Engineer: A lone arginine stands out among the acidic and hydrophobic residues of this site on a putative nucleotidyltransferase from Thermoproteota.

The target is: MAYSLKDLAWLLEKLQTKGVKGVVVGSTVIDLELRKKQFEDDIDIFVIEPSPLIEEDFYRGLAEEEGWQISYTALGTPKLVAKLPSGEEVVVELYENILDYYIPPEILENAPKKRIGKTEARFIRPEDYIVLKAKAAREADIEDLRIVREYIDEGKLRVDERIIKRDVELLPEDDRGFVVNKLRELGFRV

The starting minibinder, 65 residues long, is: SRERKIEHLKEKVERLEKVYEMYMEQAAEHAEEGDDAKADDDLREAEAVAKQIQYIIRILKELSQ

Computed backbone of the complex, before any changes:
């Protein structure tokens, strides 16, 4: 179940070489900021191109070429089971943003590049993760945020609350009050 | 081809409509059991699926022009 940083780097490079352009989101962002050497979670990518909805045949072809399994997320986008060089497998979920519904476009457009192995990949910031989890607000998302709060309180993770405030302002107006309340419940100054 | 993409997207809408109905049914069941947190989670999933359906329908309209 666990895979290494080398496996993660290999996977991201493979996807890029095959023509997938996207931004890594989700728990992998936090794991990398914590400098973990082993990873267990699915990899979530918001894809810029090729469109996971429109260009489904591209992803089916990629899975066939690589010997990976393909299925679908609850939103009807591709979900890949990638075979890693270590022999481990990891689930890669590929998403497409619809306007600003899932992620404010600015967060994806300005996601920093980070070197991982021999390649660079784009990852949202930890502050972006925090705001997006607060917006999603499922029970599991709130529990994930409690865990992140603990890392911050323990000094293992640093965040810039000014970035968190700016990200809240990027959300649709109707979402802002709800997200602010969730973040304040967790001790964030917003 | 354009026609194949349209066919695939229509099939996705049909599957997503069933997924939407599933989450709505789960929400009702959890609410009846008094598990409001799980019902709320189900409703959030249903909303995400509904938005995805709306987006795909918009794409289908554009491809049909």
């Amino acid at each position: 179940m666990a895979y290494s940083l080398k496996d993660l780097a290999w996977l991201l490079e493979k996807l890029q070489t095959k023509g997938v352009k996207g931004v890594v989101v989700g728990s992998t962002v936090i794991d990398l900021e914590l400098r973990k050497k082993q990873f267990e979670d699915d990899i979530d990518i918001f894809v810029i191109e090729p469109s996971p909805l429109i260009e489904e045949d591209f992803y089916r072809g990629l899975a066939e070429e690589e010997g990976w399994q393909i299925s679908y997320t609850a939103l009807g986008t591709p979900k890949l089971v990638a075979k890693l060089p270590s022999g481990e497998e990891v689930v890669v979920e590929l998403y497409e943003n619809i306007l600003d519904y899932y992620i404010p476009p600015e967060i994806l457009e300005n996601a920093p590049k980070k070197r991982i192995g021999k390649t660079e990949a784009r990852f949202i910031r930890p502050e972006d993760y925090i705001v997006l989890k607060a917006k999603a607000a499922r029970e599991a998302d709130i529990e994930d945020l409690r865990i992140v709060r603990e890392y911050i309180d323990e000094g293992k993770l640093r965040v810039d609350e000014r970035i968190i405030k700016r990200d809240v302002e990027l959300l649709p107006e109707d979402d802002r009050g709800f997200v602010v309340n969730k973040l304040r419940e967790l001790g964030f100054r917003v | 081809s354009r026609e194949r993409k349209i066919e695939h997207l229509k099939e996705k809408v049909e599957r997503l409509e069933k997924v939407y109905e599933m989450y709505m049914e789960q929400a009702a069941e959890h609410a009846e059991e008094g598990d409001d947190a799980k019902a709320d989670d189900d409703l959030r999933e249903a909303e995400a699926v509904a938005k995805q359906i709306q987006y795909i329908i918009r794409i289908l309209k554009e491809l049909s022009q």

Analyst: Every structure and outcome here is a prediction, with no binding measurements behind it.

Engineer: What does K51L do, in the binder's second helix?

Analyst: It is predicted to be strongly deleterious. K51 rests against target Y101, and the variant has no reliable binding pose to explain the loss.

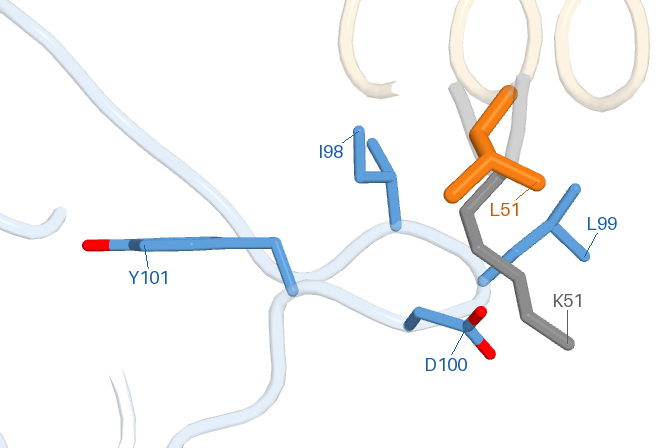
K51L near target I98 and Y101, with the old side chain gray, the new one orange and target residues blue. The close-ups each come from a single predicted structure, whose polar contacts are dashed; the text counts only contacts that most of the models share.

Engineer: And D41N, in the same helix?

Analyst: Expect a much weaker binder. D41 lies against target R138 and hydrogen-bonds to the backbone of target E139. Asparagine removes a like-charge pairing with E139, yet cannot be placed confidently, so the acid may be useful beside R138.

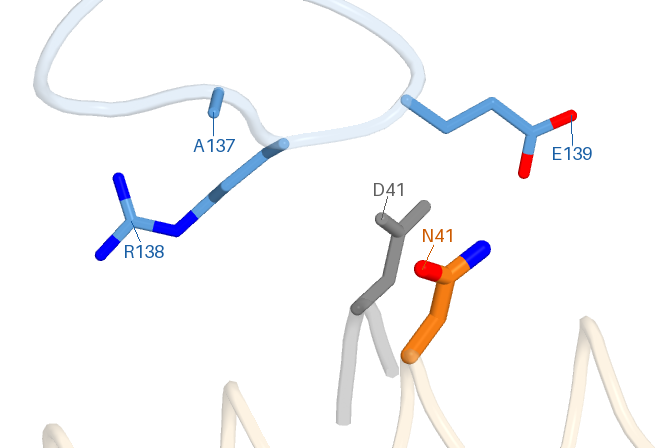
D41N beside target A137, R138 and E139.

Engineer: What about E45D, a turn along?

Analyst: It is predicted to be beneficial and becomes the baseline. The shorter acid keeps the salt bridge to target R138, while binder K12 gains packing against target L53 and G76. The binder may seat better, although its R44 now approaches the like-charged R138.

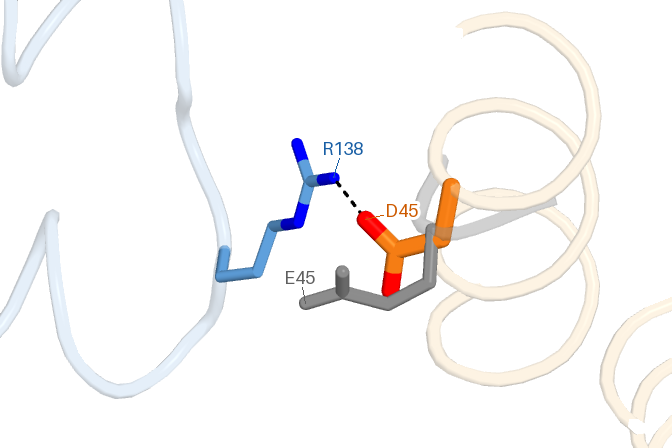
E45D with target R138.

Engineer: How does K5W fare, in the first helix?

Analyst: It is far inferior by the score. K5 touches target I54 and forms a salt bridge with E55. Tryptophan cannot supply that charge, and no dependable pose emerges.

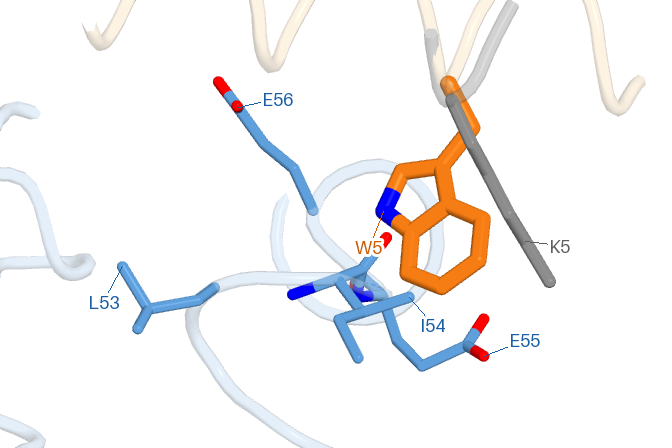
K5W laid onto the earlier pose, near target I54 and E55.

Engineer: And A48G, in the second helix?

Analyst: That is expected to reduce affinity. The backbone hydrogen bond to target Y102 survives, but amid other rearrangements binder R4 loses its salt bridge to target D57, and binder L16 leaves target L75. Glycine may loosen the helix.

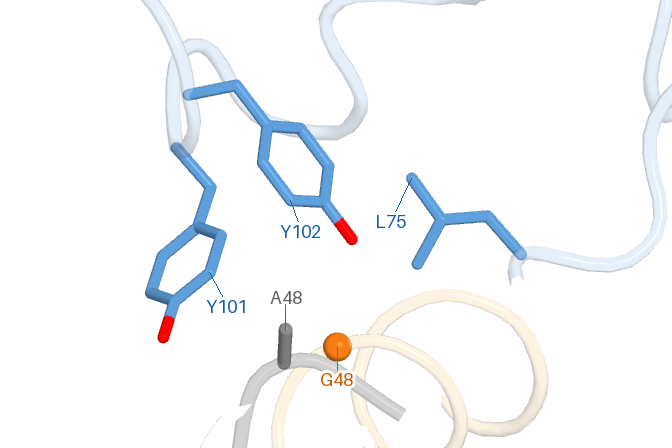
A48G near target L75, Y101 and Y102.

Engineer: What happens with I56M, further along?

Analyst: It is predicted to be very damaging. Both side chains only graze target L53, so the contacts don't explain it.

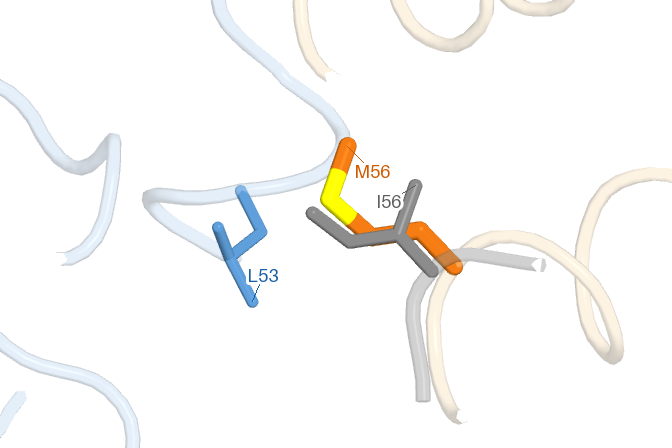
I56M beside target L53.

Engineer: And H8N, in the first helix?

Analyst: It is superior by the score and joins E45D in the baseline. Either residue just brushes target E56 and D57, so the benefit may be indirect. Binder L9 gains contact with target L53, while binder R44 meets target F178 and makes a backbone hydrogen bond to R138.

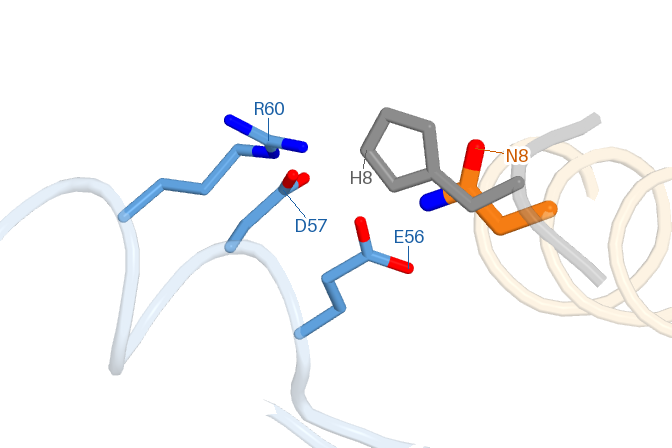
H8N near target E56, D57 and R60.

Engineer: What about L9F, next door?

Analyst: A much weaker binder is expected. The ring reaches target I54 as well as L53, but binder R4 loses packing against target D57, and R44 loses both its new contacts. Extra bulk here may disturb the fit elsewhere.

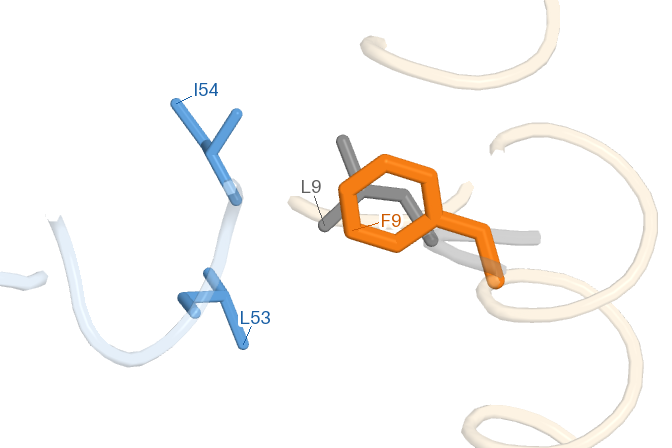
L9F with target L53 and I54.

Engineer: Back in the second helix, what does I56T do?

Analyst: It is predicted to be deleterious. In this baseline I56 sits against target L53, which the smaller, polar threonine hardly reaches. Binder Y55 also loses its hydrogen bond and packing with target E96. Given the methionine result, isoleucine's shape may matter as well as its hydrophobicity.

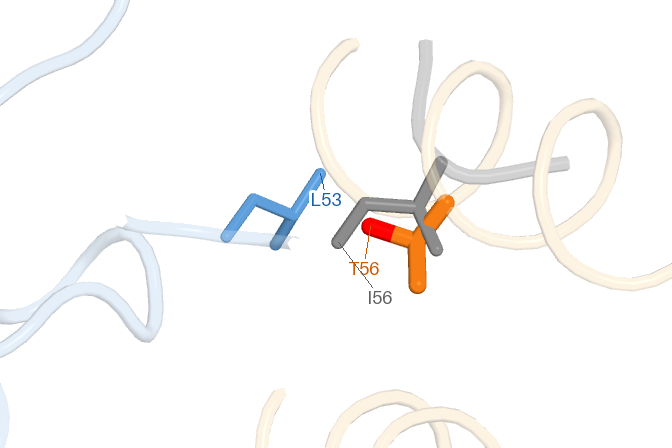
I56T beside target L53.

Engineer: And K5S?

Analyst: That is expected to reduce affinity sharply. Serine hydrogen-bonds to the backbone of target I54 but gives up the packing there and the salt bridge to E55. Both replacements for K5 remove its charge, which suggests the bridge matters.

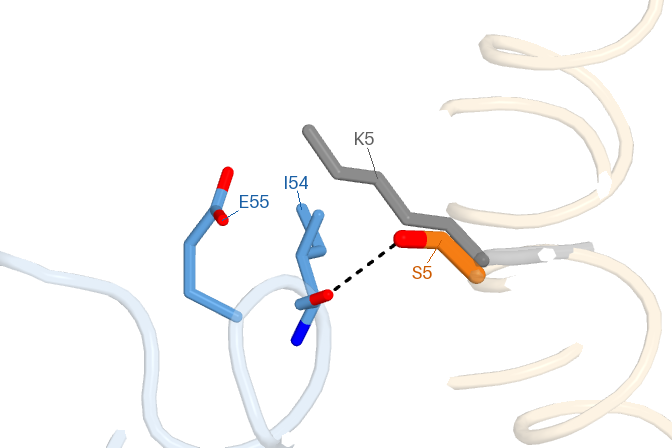
K5S with target I54 and E55.

Engineer: How does the trial of K5W+R15Y+Q52K turn out?

Analyst: It is far inferior by the score, with no trustworthy pose. In the baseline, K5 pairs with target E55, R15 skims target Y72, and Q52, on the second helix, touches target L75 and hydrogen-bonds to its backbone. K5W already fares badly alone, so the other changes cannot be judged.

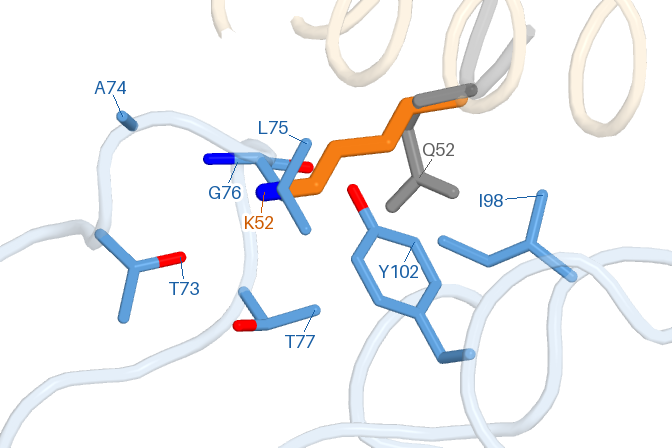
Q52K laid onto the earlier pose, near target L75, I98 and Y102.

Engineer: What about L16K, in the first helix?

Analyst: The prediction is a severely damaging change, and the placement is uncertain. L16 lies against target L75, a hydrophobic partner that probably suits a charged side chain poorly.

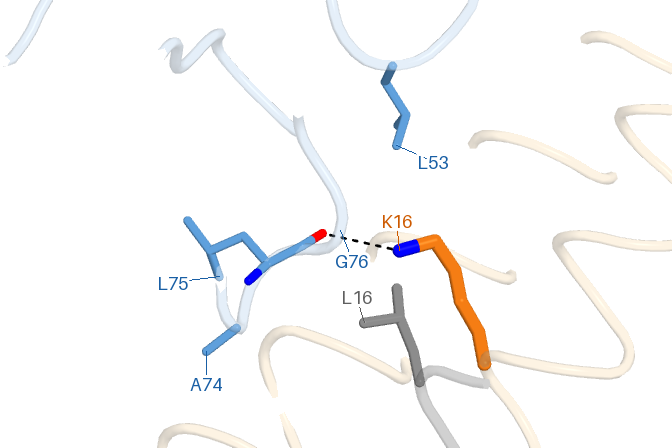
L16K near target A74, L75 and G76.

Engineer: And L16W+D45Y+Q52L?

Analyst: Together they are predicted to be strongly deleterious. The pose shifts, with W16 touching target L75 and L99, and L52 meeting target I98 and L99. The salt bridge to target R138 and the hydrogen bond to the L75 backbone both disappear. New packing apparently cannot compensate, though no single change can be blamed.

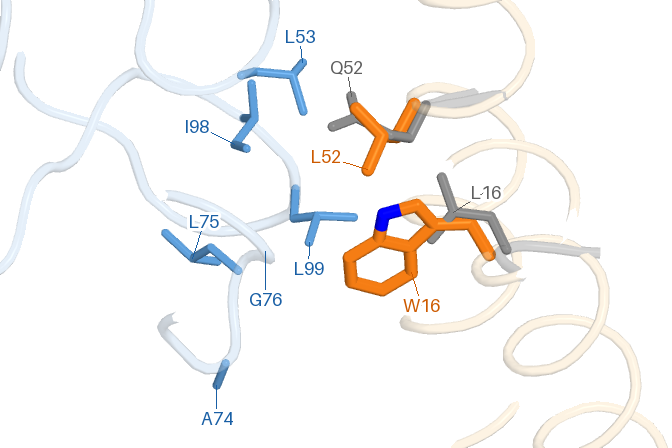
Q52L and L16W near target L75, I98 and L99, with the old binder laid onto the new pose.

Engineer: What about A37I+A48L+K51L, all in the second helix?

Analyst: The set is expected to enhance affinity and enters the baseline. I37 keeps alanine's contact with target E139. Where A48 only grazes target L75 and R138, L48 nestles against L75, Y101 and Y102. L51 keeps target Y101 and adds I98. Fuller coverage of this hydrophobic patch is a plausible reason, but the credit belongs to the set. K51L alone is strongly unfavorable in the starting design, so its effect seems to depend on context.

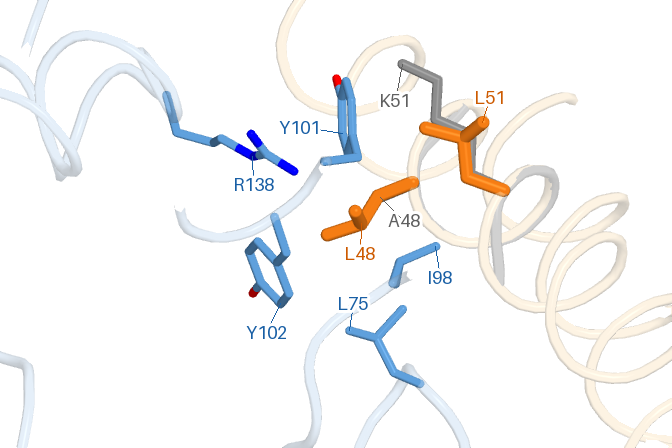
A48L and K51L with target L75, I98, Y101 and Y102.

Engineer: And R4T+N8Y+R44N?

Analyst: That is expected to be a much weaker binder. In the baseline, R4 forms a salt bridge with target D57, N8 scarcely reaches D57, and R44 leans on target F178. The variant has no convincing pose. Losing the arginines may matter, but the effects cannot be separated.

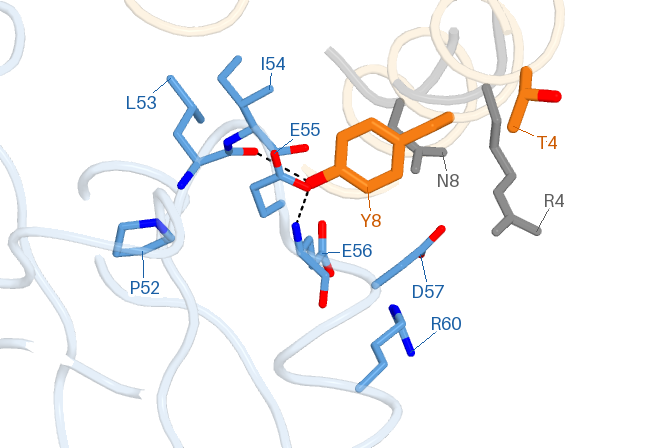
N8Y and R4T laid onto the earlier pose, near target E56, D57 and R60.

Engineer: What does V49A do, in the second helix?

Analyst: It is inferior by the score. Valine lightly touches target A74 and L75, while alanine skims only L75, and binder R15 loses its packing against target Y72. Valine may support the neighboring contacts.

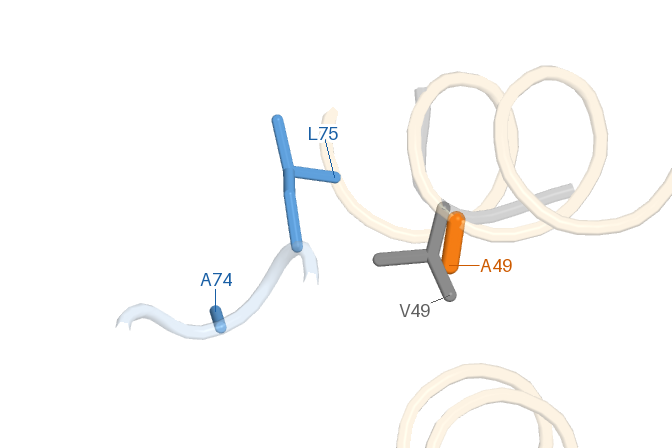
V49A beside target A74 and L75.

Engineer: Which design comes out best overall?

Analyst: The one carrying H8N+A37I+E45D+A48L+K51L. It is far superior to the start by the score, and its interface is predicted with confidence.

Its sequence is: SRERKIENLKEKVERLEKVYEMYMEQAAEHAEEGDDIKADDDLRDAELVALQIQYIIRILKELSQ

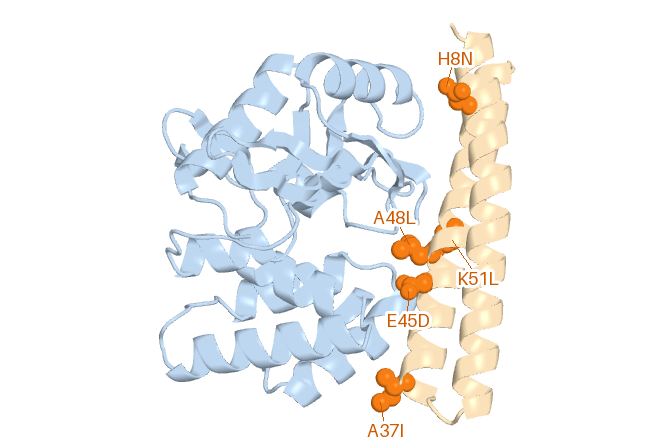
The final complex, with the target pale blue, the binder pale orange and side chains that differ from the start as orange spheres.

Engineer: So what does this target want from a binder?

Analyst: The predictions favor a hydrophobic center flanked by complementary charges. On the first helix, positive R4, K5 and K12 pair with target D57, E55 and E56, while L9 and L16 cover target L53 and L75. On the second, the short acids D41 and D45 sit by target R138, and R44 rests on target F178.

Binder L48 and L51, favored as a set with I37, cover the patch formed by target L75, I98, Y101 and Y102. Binder Q52 and Y55 combine packing with hydrogen bonds to the target's L75 backbone and E96, and binder I56 and I59 meet target L53 and I54. At the edge, position 8 fares better as asparagine than histidine.

The predictions argue against removing the charge at binder position 5 or 41, adding one at 16, putting phenylalanine at 9, shrinking 48 or 49, replacing I56 with methionine or threonine, or making K51L alone.